Student: The target is Adipose-secreted signaling protein from Anoplura, with this sequence: MCASTVKKGHVNFGSENFVPKDNTITIRQTSPGQVQIGLGFLRYQHTYSISIDIPKFYFMGYELESILDAAEKSEPNVNCKIVNISEKENTYEITVEFHANKERLLKEELTLSLENNDNLTIEFIARVLGPGKGTPLLKNGIKCIGVSRDELSDT

The starting minibinder is: PEGMSPAELIRRYVEIYMMIVQNNNFSEESQDELDRLIDQMSDEALREAQRQVDEALLQQFQQQ

A model of the two together, with the target as the first chain:
């Protein structure tokens, strides 16, 4: 961090907010109708709120009303559920509640069944670290909002 | 030898991670090896490995 490029000299609360490029959630289209979201490292049995700005064109031209309807009708995933979708100028901001209930490299999927047999699958990839491992920096857009009982007894 | 250097650990981590994700094979065997690497890595090495994974995934699709 201190070996990074020239800085502007501003002081920030929580210094991570000033240099987001190396610490951003990755979003990529792996194939038509398939989006992969890289969450980086998460902690086992922690619950996260994840906010992601997905380019509108990944939604194949559908409007917010159709996307919300598809989200309500999507197959439930208790470990990864959409809690809000809002429209921005060039993106849809999707907020997801993610429960890191399995260790190891974890994939959680959500499929939005849009109209005309169009489907959008959103894959969340995270490396979930077990108890006793250090705490790598959370990517921008990820906030811990809860911890399961067993993790709170960490000594 | 006493074990892998940090650079070797990172390289193996990236290789296995990419294999798991690209092959959509989240099997226990692949995960066991990744876990063994992680147990040997410092927090700094893990951050670097994740940065390299992110970069590799993005570059691979941009070149196709």
């Amino acid at each position: 961090m201190c070996a990074s490029t020239v800085k502007k000299g501003h002081v920030n609360f929580g210094s991570e907010n000033f240099v987001p490029k190396d610490n951003t959630i990755t979003i990529r289209q792996t194939s038509p109708g398939q989006v992969q979201i890289g969450l980086g490292f998460l902690r086992y049995q922690h619950t996260y709120s994840i906010s992601i700005d997905i380019p509108k064109f990944y939604f194949m031209g559908y409007e917010l009303e159709s996307i919300l309807d598809a989200a309500e009708k999507s197959e439930p995933n208790v470990n990864c559920k959409i809690v809000n979708i809002s429209e921005k100028e060039n993106t849809y901001e999707i907020t997801v509640e993610f429960h890191a209930n399995k260790e190891r490299l974890l994939k959680e999927e959500l499929t939005l069944s849009l109209e005309n047999n169009d489907n959008l699958t959103i894959e969340f990839i995270a490396r979930v670290l077990g108890p006793g491992k250090g705490t790598p920096l959370l990517k921008n857009g990820i906030k811990c909002i809860g911890v399961s009982r067993d993790e709170l007894s960490d000594t | 030898p006493e074990g892998m250097s940090p650079a070797e650990l990172i390289r193996r981590y990236v290789e296995i991670y990419m294999m798991i994700v690209q092959n959509n094979n989240f099997s226990e065997e692949s995960q066991d090896e990744l876990d063994r690497l992680i147990d040997q890595m410092s927090d700094e090495a893990l951050r670097e490995a994740q940065r390299q994974v992110d970069e590799a995934l993005l570059q691979q699709f941009q070149q196709q």

Tutor: All structures and binding outcomes here are computed by a model, not measured.

Student: Are the binder mutations F26E, D35E and F61M predicted to be harmful or helpful to the complex?

Tutor: Harmful, so we stay with the start. F26, in a binder loop, rests against target L105 and K107, whereas glutamate finds no lasting partner. On helix 2, D35 forms salt bridges with target R104 and R127, and E35 retains only the second. M61 still touches target R28. Nearby hydrogen bonds to target K107 and L105 also go, so I suspect the lost ring loosens this patch.

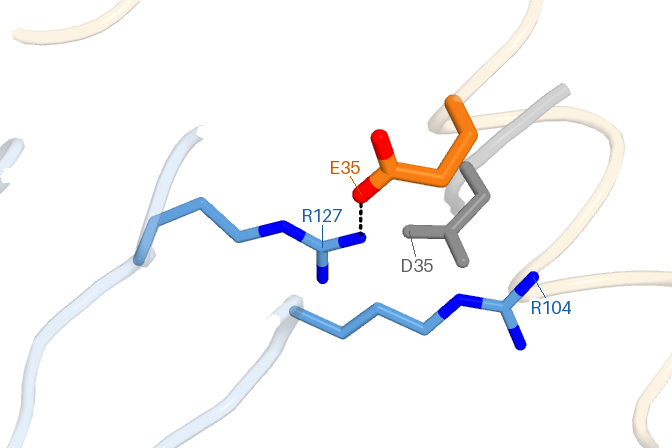
D35E beside target R104 and R127, with the old side chain gray, the new one orange and target residues blue. Here and below, any dashes link polar atoms that lie close in one sampled model; the text goes by what most predictions agree on, which may be fewer bonds.

Student: Do V21A, F26L and D43N reduce the predicted affinity?

Tutor: Yes, so we drop them. Leucine at 26 reaches target K107 but not L105, and N43, on helix 3, only grazes target G134. A21, on helix 1, gains a backbone hydrogen bond to target Q36, which apparently cannot compensate.

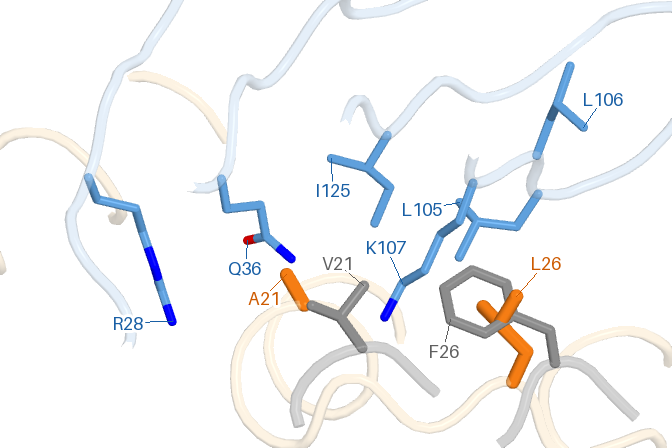
F26L and V21A with target Q36, L105, K107 and I125.

Student: Q31L, L34Y and L46V: keep or toss, binding-wise?

Tutor: Either; predicted binding is about the same, so we keep the start. On helix 2, L31 cannot make glutamine's hydrogen bond to the backbone of target L105, while the larger Y34 extends to target R127. V46 holds target F41 but loses K133, which binder D43 now pairs with. Gains and losses may cancel.

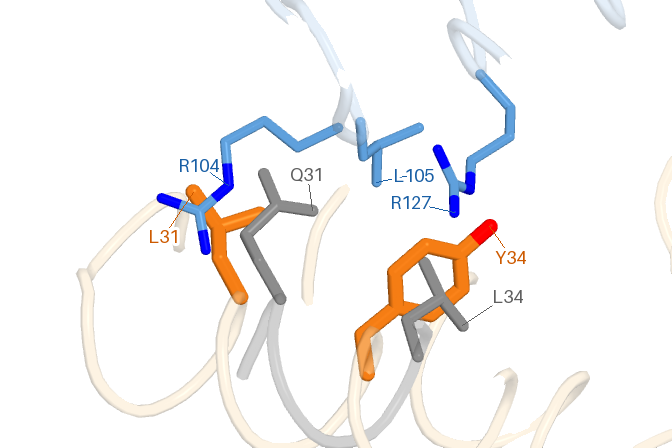
Q31L and L34Y with target R104, L105 and R127.

Student: Are Y17F, R47K and L57Q harmful or helpful?

Tutor: Neither; they are predicted to be roughly neutral, and we leave them. F17, on helix 1, keeps target L105 and adds I125, both natural partners for a nonpolar ring. On helix 3, R47 has little contact to lose, and Q57 merely brushes target R28, where leucine packs.

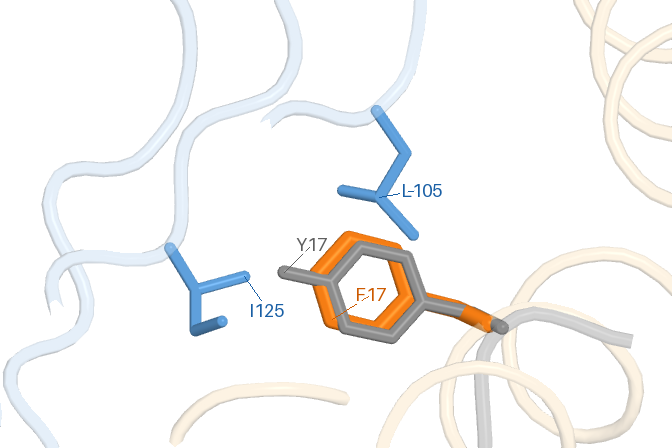
Y17F with target L105 and I125.

Student: Do V21L, I38M and Q50T reduce affinity?

Tutor: Yes, in the prediction, so they go. L21 fits more closely against target L105 and I125. But I38, on helix 2, touches target R127, L129 and K133, with a backbone hydrogen bond to the last, and methionine retains only L129. T50 loses target G40, and the binder shifts. Weaker anchoring at 38 is a plausible cause.

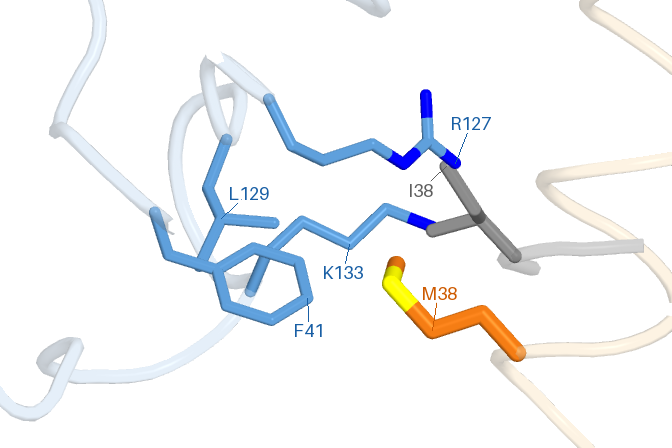
I38M with target R127, L129 and K133.

Student: Q31R, M41S and L57Q: keep or toss?

Tutor: Toss; predicted binding worsens. R31 preserves the hydrogen bond to target L105 but brings a positive charge close to target R104, which probably repels it. The binder's loop residue 41 bonds to target K133 through its backbone, so serine manages that too. Q57 and F61 both lose their hold on target R28.

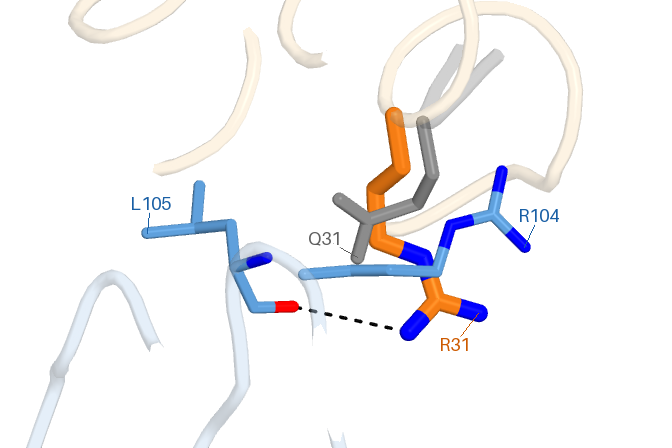
Q31R with target R104 and L105.

Student: Are D32E, D39L and D43R harmful or helpful?

Tutor: Very harmful in the model, which can no longer place the binder reliably, so we discard them. In the starting design, D32 pairs with target R104, D39 lies near K133, and D43 touches G134. Removing two acids and adding arginine beside a lysine may spoil the charge match, but there are no trustworthy new contacts to check.

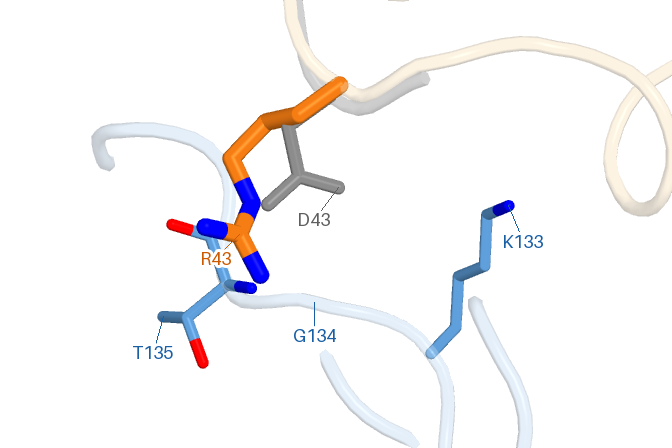
D43R overlaid on the earlier design's pose, with target K133, G134 and T135.

Student: Do Y13W, D35E and R47K reduce affinity?

Tutor: No, predicted affinity stays about level, and we don't adopt them. W13, on helix 1, keeps target F41 and also reaches R127. E35 still pairs with target R127, but both binder salt bridges to R104 vanish, and K47 has no steady partner. New hydrogen bonds to target G134 and R28 may offset that.

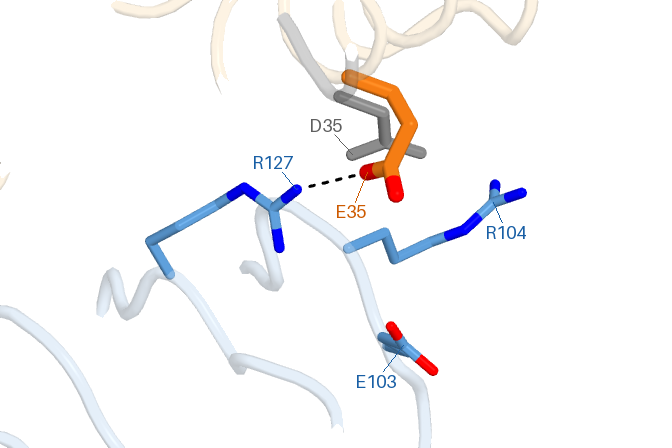
D35E with target E103, R104 and R127.

Student: Q31N, L57M and F61A: keep or toss?

Tutor: Keep; predicted binding improves, making this the best design so far. The shorter N31 preserves glutamine's contacts, including the hydrogen bond to target L105. M57 adds a backbone hydrogen bond to target R28, which A61 still touches. Binder V21 and F26 pick up target I125 and L106, though D35 loses its bridge to R104. The fit may be snugger, but no single mutation can take the credit.

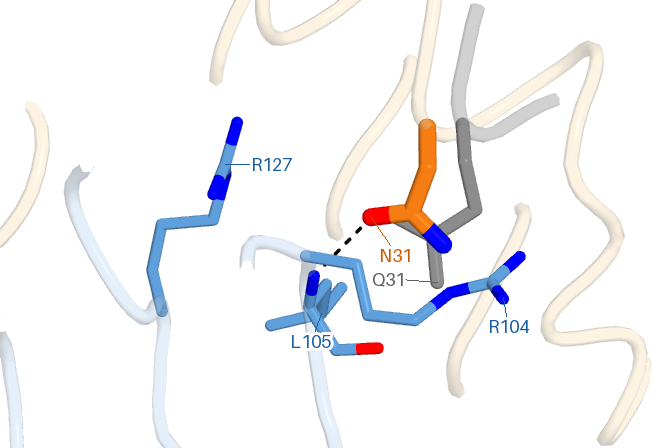
Q31N with target R104, L105 and R127.

Student: Building on that design, are F26Y, S27Q and N31I harmful or helpful?

Tutor: Harmful, by prediction, so we drop them. Y26 loses target L106, and its loop neighbour Q27 gives up serine's faint contact with target R104. I31 neither bonds to nor touches target L105. The backbone bond from M57 to target R28 goes too. A looser grip around target L105 and L106 is a likely contributor.

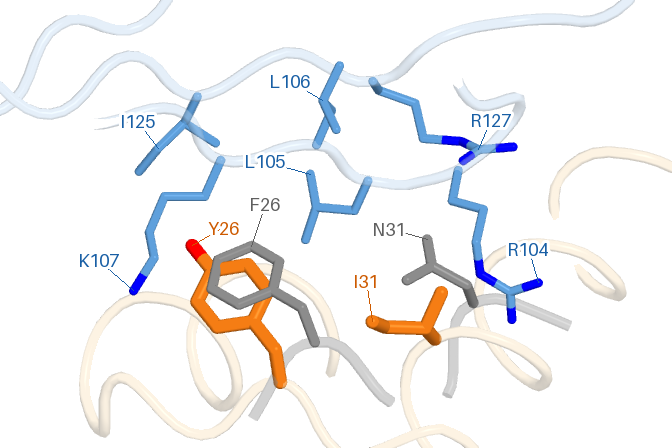
F26Y and N31I with target R104, L105, L106 and K107.

Student: Do N31K, L34Y and D35K reduce affinity?

Tutor: Yes, predicted affinity falls sharply, with no dependable pose, and we reject them. N31 and L34 normally meet target L105, and D35 pairs with target R127. Two lysines facing target R104 and R127 would replace attraction with repulsion. They seem likelier culprits than Y34, which appeared in a neutral design.

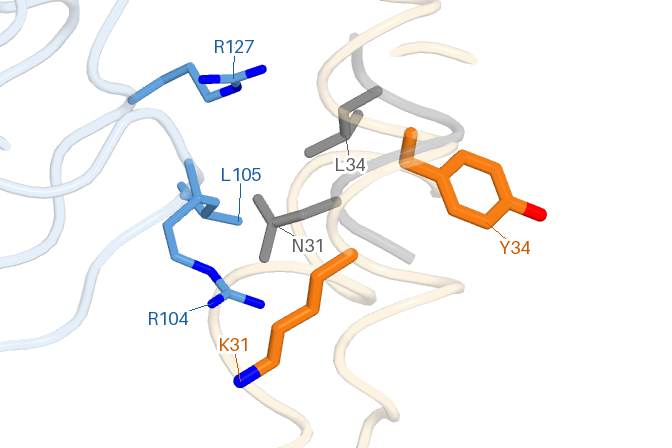
N31K and L34Y overlaid on the earlier design's pose, with target R104, L105 and R127.

Student: Y13G, N31Y and D43E: keep or toss?

Tutor: Toss; predicted binding is far worse, and the binder's placement is uncertain. Glycine removes the ring that lies against target F41 and may destabilize helix 1. Tyrosine may be too bulky for asparagine's spot beside target R104 and L105. D43 only skims target G134, so it has less to lose.

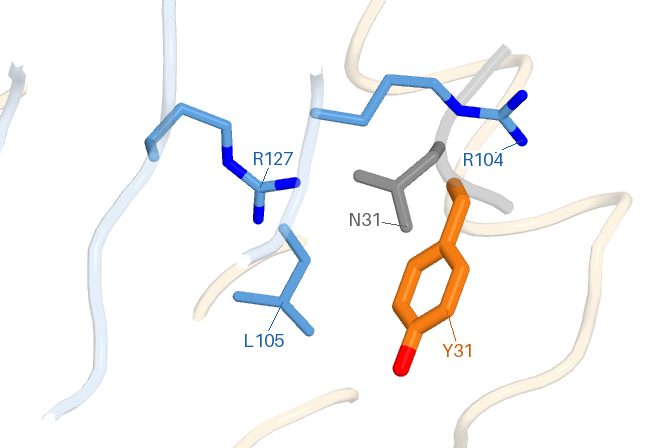
N31Y with target R104, L105 and R127.

Student: Are D35A, L46E and Q50N harmful or helpful?

Tutor: Strongly harmful in the prediction, which yields no credible complex, so they go. Alanine cannot form the salt bridge to target R127. L46E puts a charge where leucine meets the ring of target F41, and Q50N shortens another side chain touching F41. Two patches may suffer at once.

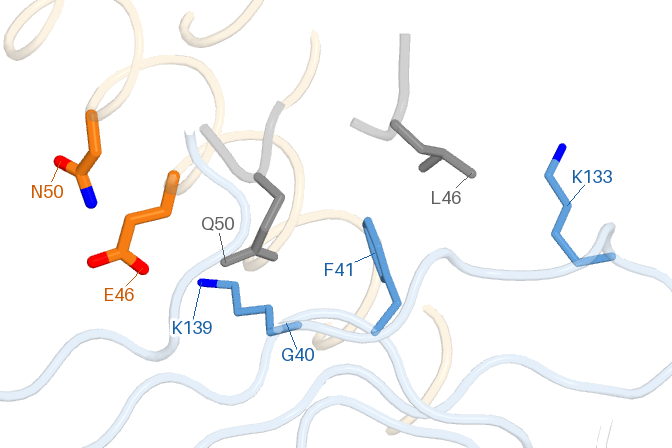
L46E and Q50N overlaid on the earlier design's pose, with target G40, F41 and K133.

Student: Do Y13H, I38V and R47D reduce affinity?

Tutor: Yes, the model expects weaker binding, so we pass. H13 lets go of target F41. The smaller V38 holds target K133 but no longer reaches R127 or L129, and D47 has no steady partner. Lost nonpolar packing probably matters here.

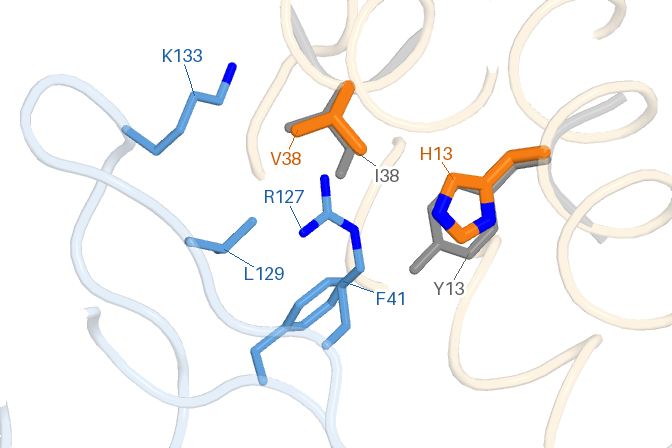
I38V and Y13H with target F41, R127, L129 and K133.

Student: Y17F, N31Q and E33M: keep or toss?

Tutor: Toss; predicted binding worsens. F17 again adds target I125, Q31 adds a backbone hydrogen bond to target R104, and residue 33 stays off the interface. Elsewhere the binder regains a salt bridge to target R104 but loses contacts with L106 and L129 and a bond to R28. Since Y17F appeared in a neutral design, this hints that asparagine suits 31 better than glutamine.

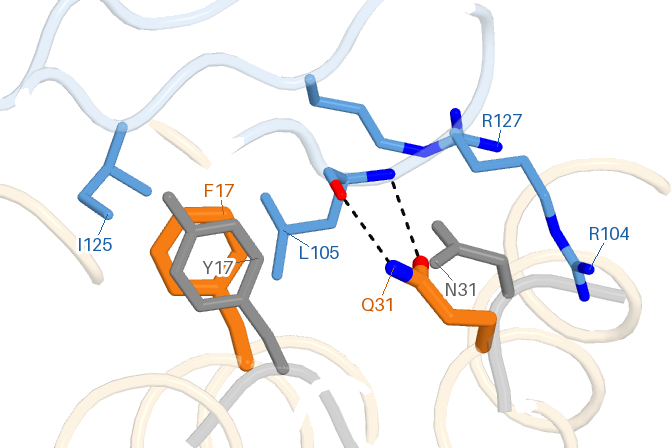
N31Q and Y17F with target R104, L105 and I125.

Student: Are I38Y, Q50T and M57N harmful or helpful?

Tutor: Harmful, the model predicts, so we drop the set. Y38 keeps isoleucine's contacts and adds hydrogen bonds to target E103 and the backbone of G130. However, T50 loses target G40, and N57 leaves target R28 for T26. Those helix 3 losses may outweigh what tyrosine adds.

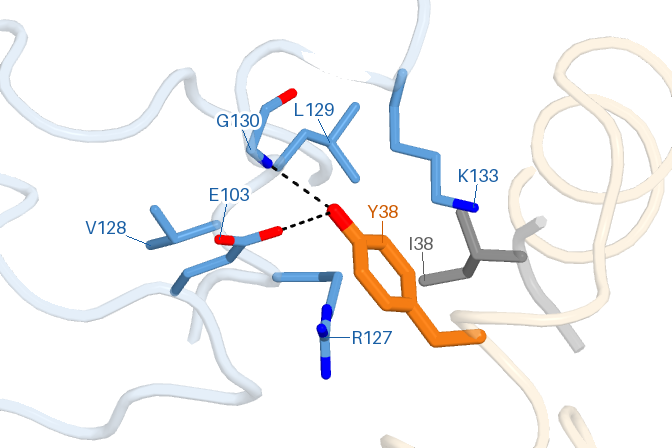
I38Y with target E103, R127, L129, G130 and K133.

Student: Do V14T, Y17F and E55I reduce affinity?

Tutor: No, predicted affinity is about unchanged, and we don't take them forward. Residue 14, on helix 1, makes no lasting contact either way. F17 adds target I125, and I55, on helix 3, touches target P20 where glutamate had no partner. Binder L46 loses target K133, perhaps balancing these gains.

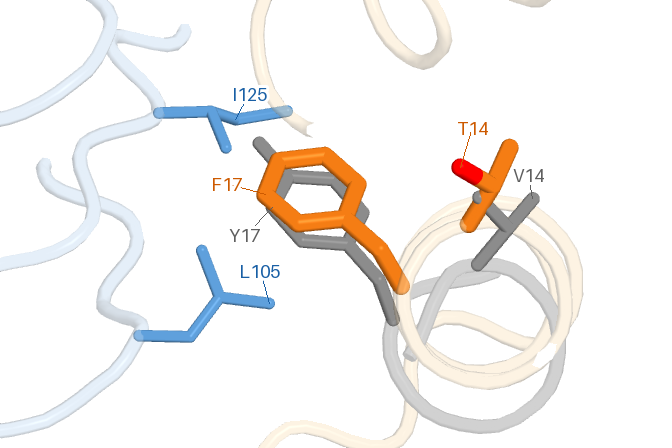
Y17F and V14T with target L105 and I125.

Student: I38Y, E55I and Q63T: keep or toss?

Tutor: Keep; predicted binding improves greatly. Y38 again hydrogen-bonds to target E103 and G130, while its ring lies against E103, R127, L129 and K133. I55 only grazes target D22, and T63, like Q63, has no steady contact. The binder shifts, restoring D35's bridge to target R104 and bringing D39 and D43 onto K133, while shedding some packing on L105, F41 and G40. Tyrosine is the likeliest driver, though it is never tested alone and also appeared in a weaker design.

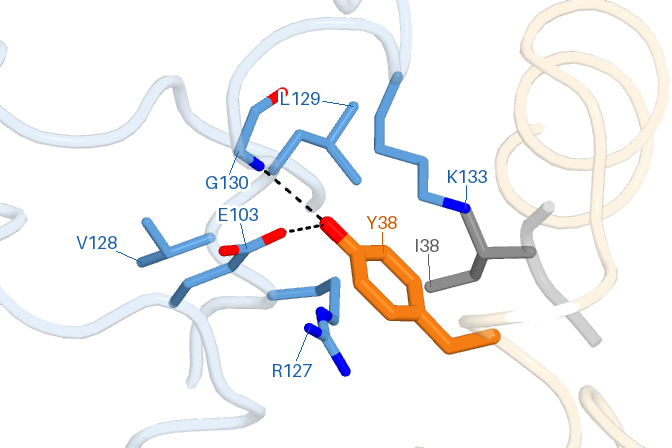
I38Y with target E103, R127, L129, G130 and K133.

Student: Which design is best overall?

Tutor: That last one, carrying Q31N, I38Y, E55I, L57M, F61A and Q63T. It has a confident modelled interface and is predicted to bind far better than the start: PEGMSPAELIRRYVEIYMMIVQNNNFSEESNDELDRLYDQMSDEALREAQRQVDIAMLQQAQTQ

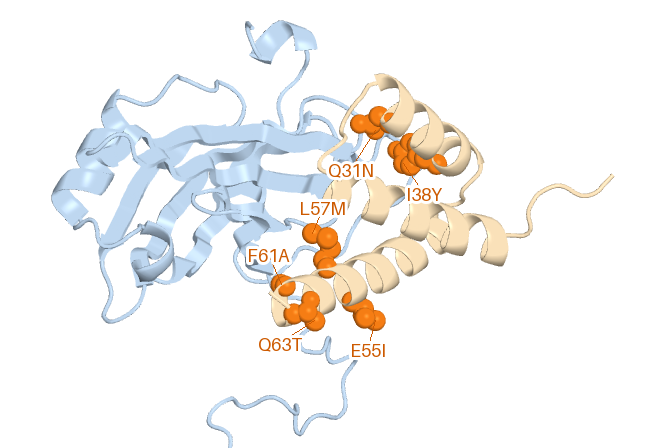
The whole final complex, with the target pale blue, the binder pale orange and side chains that differ from the start as orange spheres.

Student: So what does this target want from a binder?

Tutor: The predictions favor acids at binder positions 32 and 35, facing target R104 and R127, and another at 54 for target K139. They favor nonpolar cover for target L105 from binder 17, 20, 26 and 34, especially phenylalanine at 26, with N24 bonding to target K107 and a compact asparagine at 31 bonding to the L105 backbone. At 38 they favor tyrosine, which combines broad packing with hydrogen bonds to target E103 and G130, in a design that retains Q50 beside target F41 and M57.

They disfavor positive charge at 31, 35 or 43, removing the acid at 35, shrinking the side chains at 13 or 38, and a charge at 46. Since the mutations always come in groups, each preference is an inference.